# Shaping a minibinder for Endonuclease III

The target was Endonuclease III from Xanthobacteraceae, possibly a single domain of it.

Target sequence: MVTKRAQEICAVLVRLAAPDLSPKQLFDAVRQEFPDATRKEIVRAAFLAVITTADADCNKARKLQSFALAERPVAGTEI

Starting binder: SSIVDILSDIFDDILDAFQADPDLLAMLMSGSPKDRKRIKRAISIIVSDYSPALRSEESIEELIDLLIARISQ

Structure prediction before any mutation:
């Protein structure tokens, strides 16, 4: 189910996001746990992670926002 | 591209995120002052990297209202 999958990827993003990880490193780490996740699914989960962390951990939320923008697909051509 | 075009792109990604989590969607739609304040904080972070004009309370409120309107269609 789309909701459950997005929440699972979100949980991994929240766990792994750190100041010393680049967007590529974070993306690759997520792909290790979800090898068939599309870029669109990962970016959607990243925006979900921003929303869920904004209140409790602003710095992590800002990191996740930077990740989401860096990895966002262009014109819907992403697989 | 214009600021409107940029907002259009991220708007769909934000909408998809809210629809992926029933509790967050309910918070967006609740209308309570507490829930609205939490939503404003999240949106503020999301738009913070775009421009100073998009960080204003008025712009954030407009974006939230547009999200609610889209879902209500």
């Amino acid at each position: 189910m789309v909701t459950k999958r997005a929440q699972e990827i979100c949980a991994v993003l929240v766990r792994l996001a750190a100041p010393d990880l680049s967007p590529k490193q974070l993306f690759d780490a997520v792909r290790q746990e979800f090898p068939d996740a599309t870029r669109k699914e990962i970016v959607r989960a990243a925006f979900l992670a921003v929303i869920t962390t904004a209140d409790a951990d602003c710095n992590k939320a800002r990191k996740l926002q930077s990740f989401a923008l860096a990895e966002r697909p262009v014109a819907g051509t992403e697989i | 591209s214009s600021i409107v075009d940029i907002l259009s792109d991220i708007f769909d990604d934000i909408l998809d995120a809210f629809q992926a989590d029933p509790d967050l969607l309910a918070m967006l739609m609740s209308g309570s002052p507490k829930d609205r304040k939490r939503i404003k904080r999240a949106i503020s972070i999301i738009v913070s990297d775009y421009s100073p004009a998009l960080r204003s309370e008025e712009s954030i409120e407009e974006l939230i209202d547009l999200l609610i309107a889209r879902i209500s269609q």

Nothing here was measured in a lab: all structures and effects on binding were computational predictions.

## Around the target's Phe47 and Leu48

The first variant was A17K/Y50R. In the binder's first helix, Ala17 rested against the target's Phe47 and Leu48, while the loop residue Tyr50 touched target Leu69. The pair was predicted to make a far worse binder, and no reliable bound structure emerged. A long, charged lysine may have fitted poorly where a methyl group met two hydrophobic side chains, though Y50R could also have contributed. The starting sequence remained the working design.

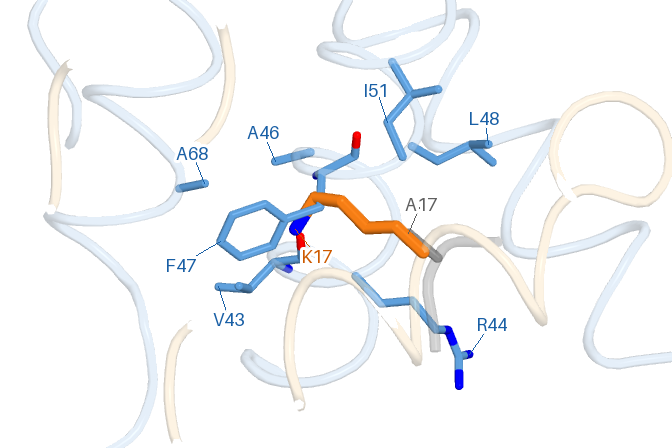
A17K laid onto the earlier pose near target Phe47, Leu48 and Ile51, with the old side chain gray, the new one orange and target residues blue. Dashes in these pictures mark polar contacts in a single prediction; a bond that most other predictions lack is treated as absent in the text.

Next came D21P/R41M. The binder's loop residue Asp21 touched target Leu48, and Arg41, in its third helix, formed a salt bridge with target Asp55. With these mutations, engagement was predicted to be severely impaired, and the binder could not be placed with confidence. Methionine cannot form a salt bridge and proline restricts the backbone, so either might have been responsible.

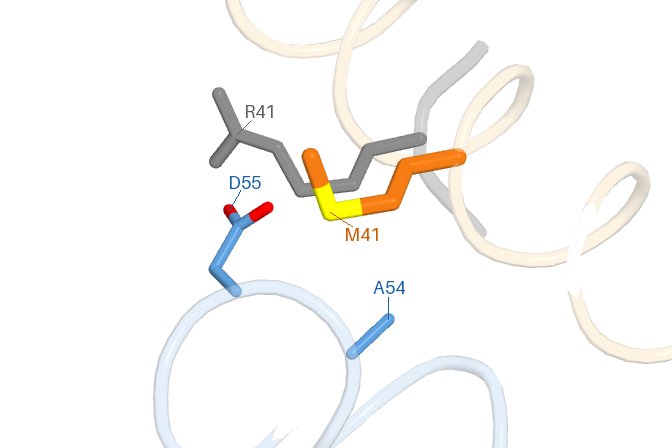
R41M beside target Ala54 and Asp55.

D13Q/D21I replaced two binder aspartates: Asp13, which lay against target Phe47 and paired with target Arg72, and Asp21, beside target Leu48. The predicted outcome was a loss of binding. Gln13 kept both neighbors but not the salt bridge, and Ile21 touched target Gln7 and Leu48. Binder Pro22 and Ile46 also let go of target Thr3 and Phe47, respectively. The missing charge pair was one plausible cause.

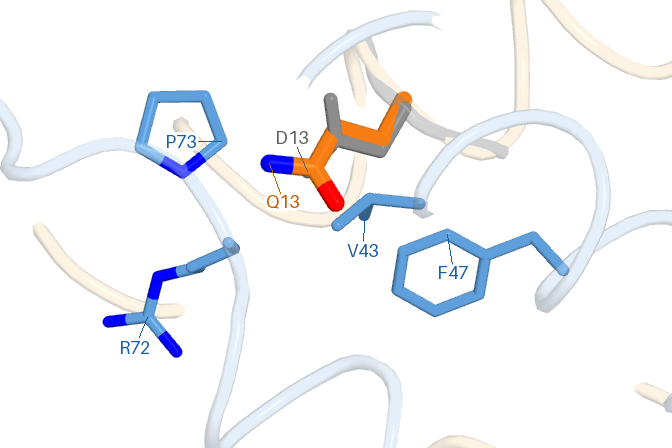
D13Q near target Val43, Phe47 and Arg72.

D13E/I45A lengthened the same Asp13 and shortened binder Ile45, which nestled among the target's Val50, Ala54, Ala61 and Arg62. This variant was expected to fall far short of the working design, and it gave no trustworthy complex. Alanine probably left that largely hydrophobic hollow underfilled, although glutamate's extra reach may also have misplaced the charge.

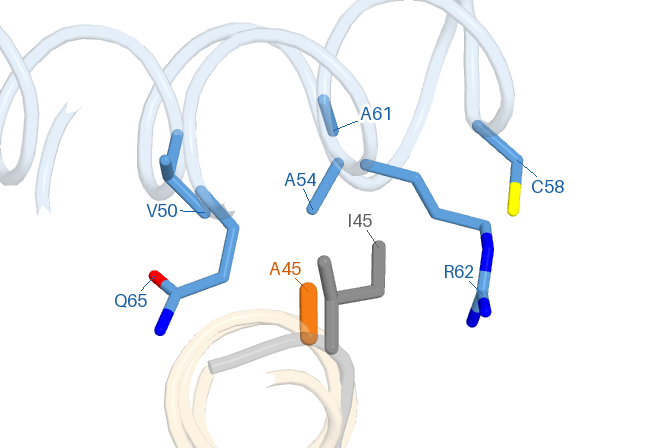
I45A laid onto the earlier pose among target Val50, Ala54, Ala61 and Arg62.

I14V/A20G trimmed two residues in the binder's first helix. Ile14 only grazed target Phe47, and Ala20 brushed target Thr3, Ala6, Gln7 and Arg44. The model expected diminished binding. Gly20 made a backbone-to-backbone hydrogen bond with target Val2, but binder Ala17, Asp21 and Pro22 lost their respective contacts with target Phe47, Leu48 and Thr3. A flexible glycine may have loosened the end of the helix.

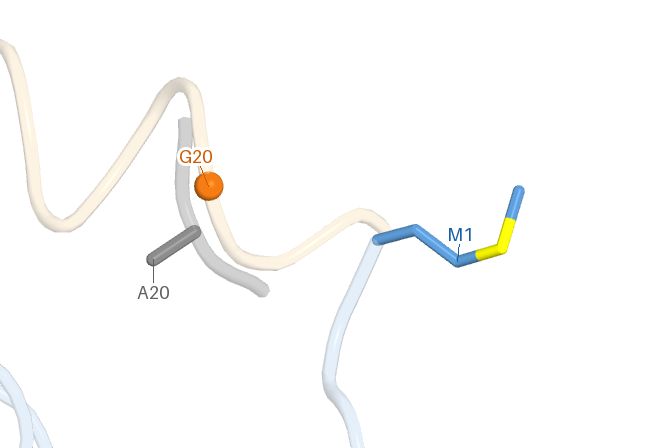
A20G near target Met1, with the old binder laid onto the new pose.

## The target's Ile51, Asp55 and Arg72

R41I/I45K altered the binder's third helix, where Arg41 paired with target Asp55 and Ile45 filled the hollow by target Val50 and Ala54. The computed verdict was a badly impaired binder with no dependable placement. The chemistry looked mismatched at both sites, with a hydrocarbon facing an acid and a charge facing mostly nonpolar side chains.

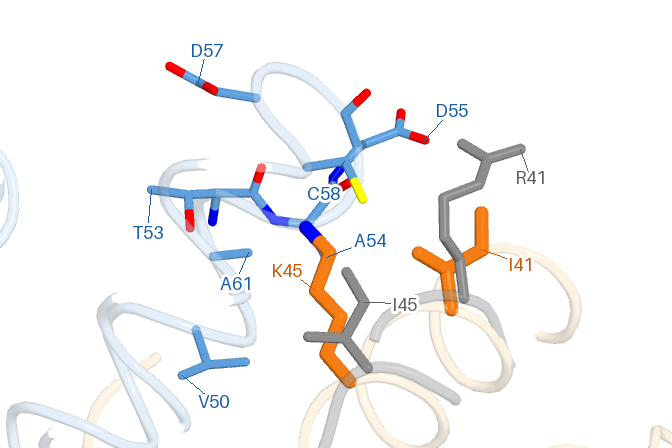
R41I/I45K laid onto the earlier pose near target Val50, Ala54, Asp55 and Ala61.

L24D/R41K changed binder Leu24, a second-helix residue lying against target Leu48, Ile51 and Thr52, along with Arg41, the partner of target Asp55. The prediction marked it as a much worse binder, and its position on the target was uncertain. A short, charged aspartate may have covered that surface poorly, while lysine, though still positive, lacks arginine's reach and hydrogen-bonding geometry.

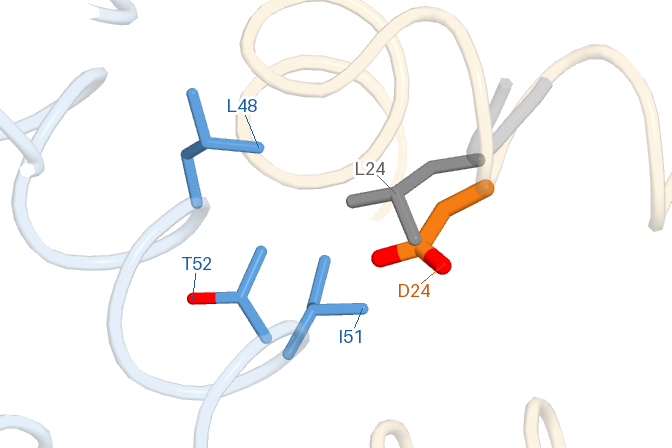
L24D laid onto the earlier pose beside target Leu48, Ile51 and Thr52.

In D13A/L24E, the binder gave up Asp13, its link to target Phe47 and Arg72, and the same Leu24 beside target Ile51. Its engagement was predicted to suffer greatly. No convincing complex was available to inspect, but alanine could not have kept the salt bridge. This pair alone could not separate that loss from any effect of Glu24.

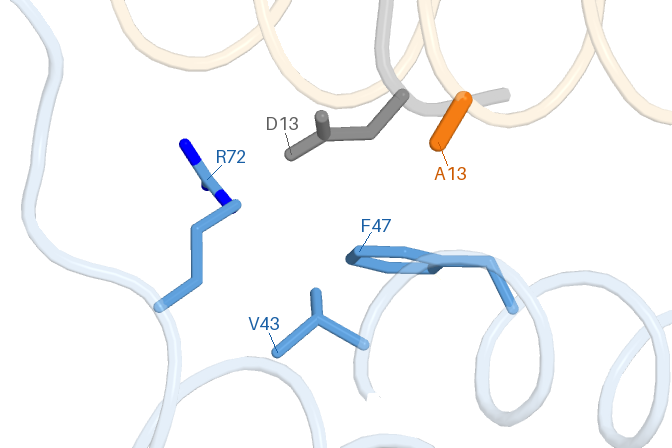
D13A near target Val43, Phe47 and Arg72.

D13K/A17S changed two binder residues that shared target Phe47, with Asp13 also reaching target Arg72 and Ala17 target Leu48. The computed result was a large loss of binding, without a credible bound arrangement. Lysine probably met repulsion from the target's arginines, and serine put a hydroxyl against a hydrophobic surface. The working design was still the starting sequence.

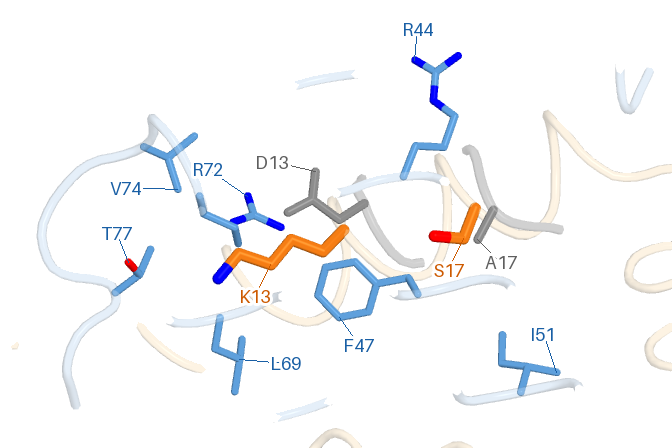
D13K/A17S with target Arg44, Phe47, Ile51 and Arg72.

## The target's Leu69 and the binder's supporting helices

I14V/D49Q again shortened binder Ile14, at the fringe of target Phe47, and replaced the loop residue Asp49, which leaned on target Leu69. The variant was expected to surpass the working design, and it took over that role. Val14 now sat against target Phe47, while Gln49 kept the leucine contact and added a hydrogen bond to target Ser66. A longer, neutral amide plausibly suited that mixed surface better than an acid. Since I14V had also appeared in a losing pair, its own contribution stayed unclear.

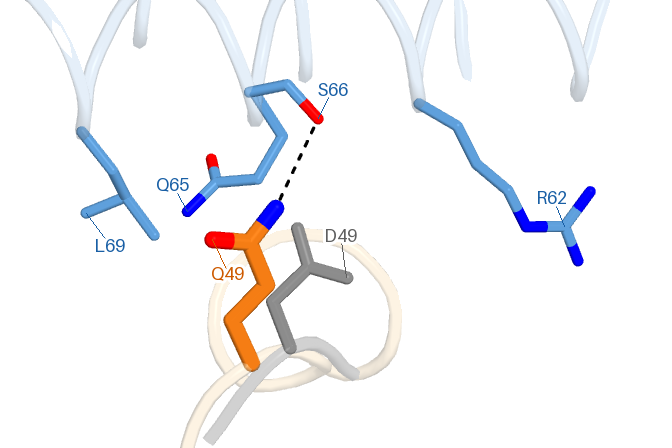
D49Q among target Arg62, Gln65, Ser66 and Leu69.

I43M/I68R changed isoleucines in the binder's third and fourth helices, neither in lasting contact with the target. The model expected improved binding, and both mutations were carried forward. Neither new residue made a steady contact, although binder Gln49 settled against target Ser66 and binder Ile46 drew away from target Val50. These shifts did not explain the gain, which may have come from within the binder's own fold.

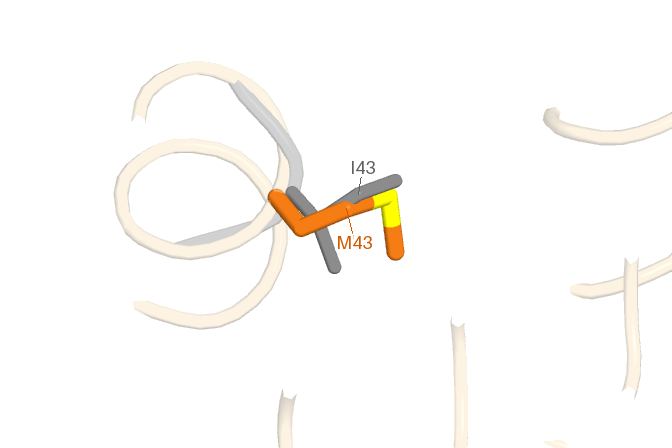
I43M, with no target residue close enough to be drawn.

## Around the target's Arg44

I10Y/D16E enlarged two first-helix residues of the binder. Ile10 touched target Phe47 and Arg72, and Asp16 lay against target Arg44. The verdict was a far weaker predicted binder. Tyr10 added a contact with target Leu69 and Glu16 a salt bridge with target Lys40, but binder Asp9 lost its bridge to target Arg72. The bulky ring may have disturbed that pairing, and the new contacts evidently did not compensate.

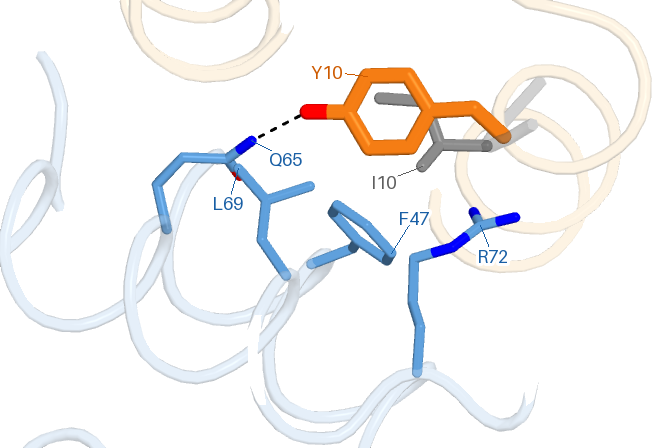
I10Y among target Phe47, Gln65, Leu69 and Arg72.

D16A/L24E replaced binder Asp16, beside target Arg44, and Leu24, against target Leu48, Ile51 and Thr52. It was predicted to be a better binder and became the working design. Ala16 still touched the arginine, and Glu24 kept target Ile51 and Thr52. Binder Asp13 gained a salt bridge with target Arg44, and binder Ala20 a backbone hydrogen bond with target Gln7, while Ile46 and Gln49 eased off target Ile51 and Ser66, respectively.

Removing Asp16 may have freed the arginine to pair with Asp13. Because L24E was tolerated here, D13A looked the likelier culprit in their earlier pairing, although the surrounding sequence had since changed.

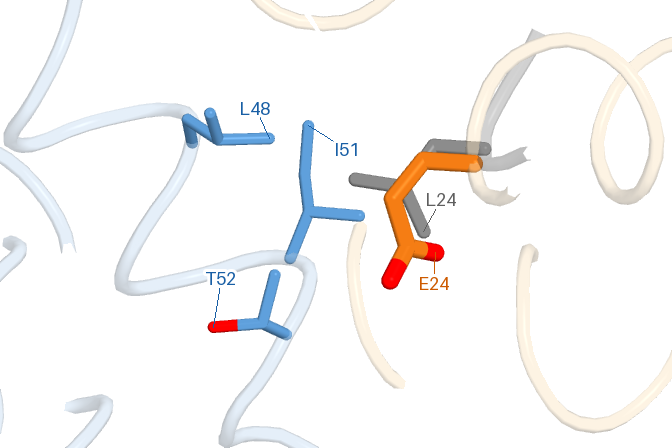
L24E beside target Leu48, Ile51 and Thr52.

## Across the site, from the target's Gln7 to Arg72

A20S/Q49G altered two of the binder's hydrogen-bonding positions. Ala20 had its backbone bond with target Gln7, and Gln49 bonded to target Ser66 while touching Leu69. The modelled outcome was a loss of binding. Ser20 preserved its bond, but Gly49 only skimmed target Gln65 and Leu69. Losing the glutamine side chain probably outweighed the contacts regained by binder Ile46, with target Phe47 and Val50, and by binder Tyr50, with target Leu69.

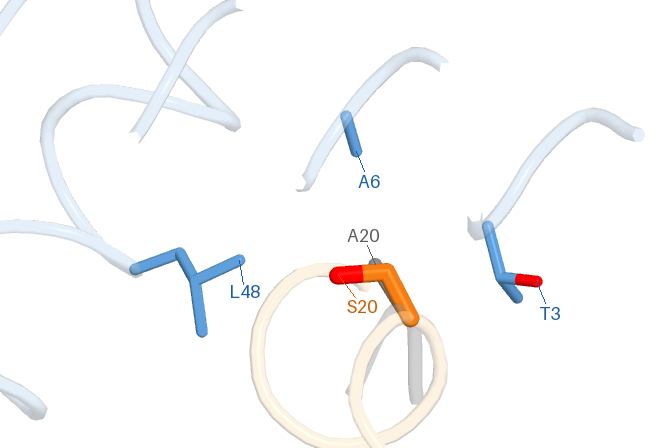
A20S near target Thr3, Ala6 and Leu48.

D9W/A17Y put aromatic rings in place of binder Asp9, the partner of target Arg72, and Ala17, which met target Phe47 and Leu48. The variant was expected to trail the working design by a wide margin, and no reliable complex formed. Tyrosine was probably too large for the space alanine had occupied, and tryptophan could not replace the salt bridge.

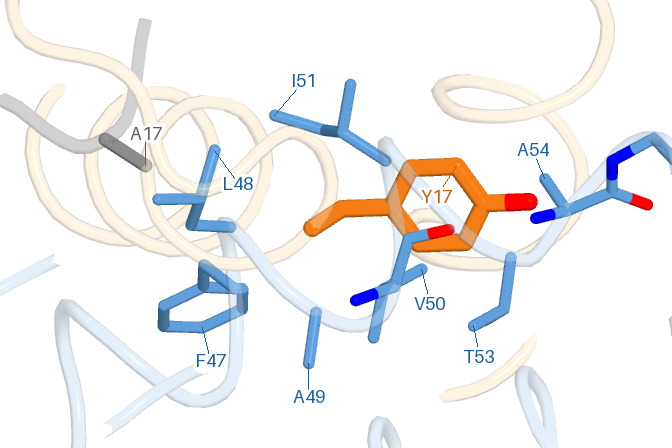
A17Y laid onto the earlier pose near target Phe47, Leu48 and Ile51.

Q19L/I46M changed binder Gln19, which scarcely reached target Thr3, and Ile46, which lay against target Gln65 and made a backbone hydrogen bond with it. The model expected sharply diminished binding and could not settle on a placement. Ile46 was more closely involved in the interface, so trading its branched shape for flexible methionine was the more natural suspect, though nothing isolated it.

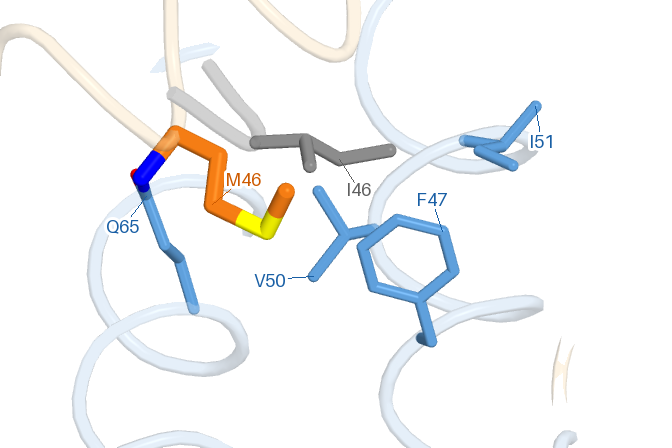
I46M among target Phe47, Val50, Ile51 and Gln65.

D9K/Q19K placed lysines at binder Asp9, paired with target Arg72, and Gln19, on the margin near target Thr3. The computed verdict was an impaired binder. Lys9 only brushed target Arg72 and Ala75, and Lys19 stayed peripheral. Binder Asp13 lost its bridge to target Arg44, although Ile46 regained target Phe47 and Val50. Extra positive charge likely sat poorly against this arginine-rich surface.

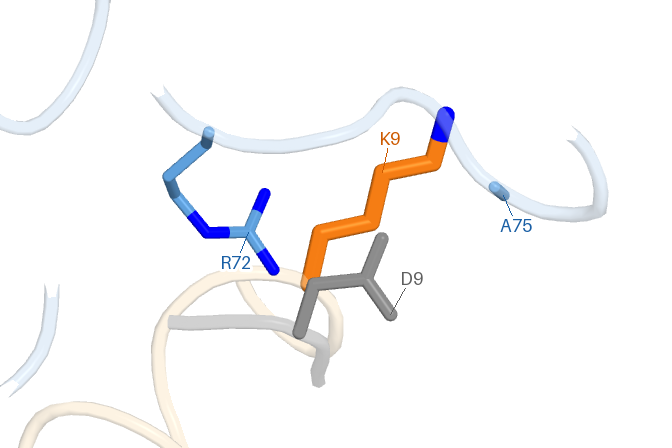
D9K beside target Arg72 and Ala75.

D9E/D21F lengthened binder Asp9, the acid facing target Arg72, and replaced Asp21, beside target Leu48. The prediction was a much worse binder. Glu9 made a backbone hydrogen bond with the arginine in place of the salt bridge. Phe21 spread over target Gln7, Leu48 and Thr52, and binder Arg38 gained a bridge to target Asp55. Side-chain length may have mattered at position 9, or the loop may have needed its aspartate.

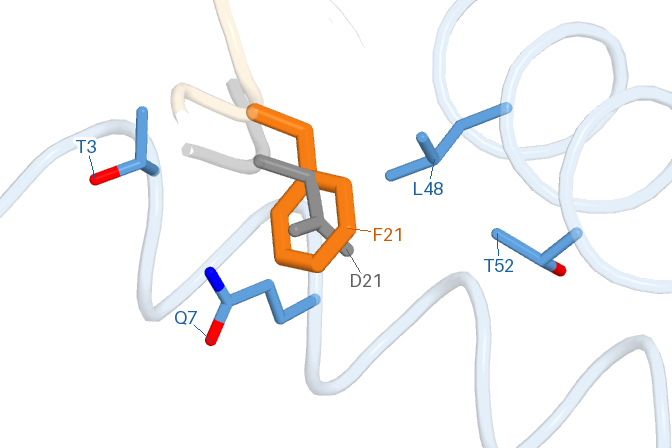
D21F among target Thr3, Gln7, Leu48 and Thr52.

## The whole interface

The best design carried I14V/D16A/L24E/I43M/D49Q/I68R. It was predicted to bind far better than the starting sequence, with a confidently modelled interface.

Final binder: SSIVDILSDIFDDVLAAFQADPDELAMLMSGSPKDRKRIKRAMSIIVSQYSPALRSEESIEELIDLLRARISQ

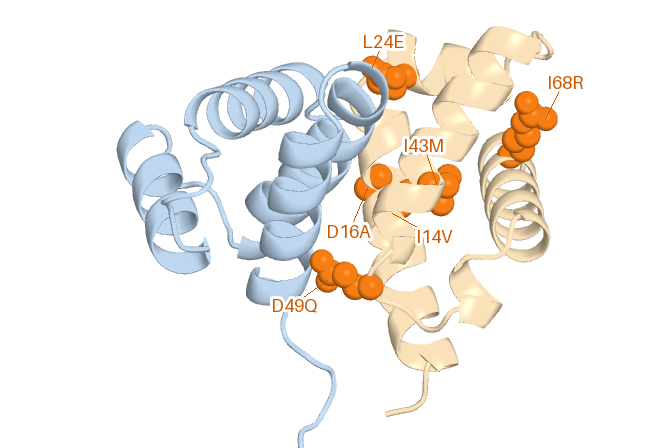
The final complex, with the target pale blue, the binder pale orange and side chains that differ from the start as orange spheres.

The predictions favored a closely fitted hydrophobic center. Binder Ile10, Val14 and Ala17 covered target Phe47, binder Phe18 and Ala42 met target Ile51, and binder Ile45 filled the hollow around target Val50 and Ala54. Position 17 appeared to need a small nonpolar side chain, while positions 45 and 46 fared best as isoleucine.

Around that center, the favored design matched the target's charges. Binder Asp9 paired with target Arg72, Asp13 with target Lys40 and Arg44, and Arg41 with target Asp55. The predictions also favored alanine at binder position 16 and a glutamine at 49 that could reach target Ser66, and they accepted glutamate at 24. Binder Met43 and Arg68 helped as a pair without any steady target contact.

The predictions argued against replacing binder Asp9, Asp13 or Arg41, even with a residue of the same charge. They also disfavored bulk or polarity at 17, a small or charged residue at 45, tyrosine at 10, nonpolar replacements for Asp21, and glycine at 20 or 49. Because every mutation came with a partner, each of these single-position preferences remained an inference.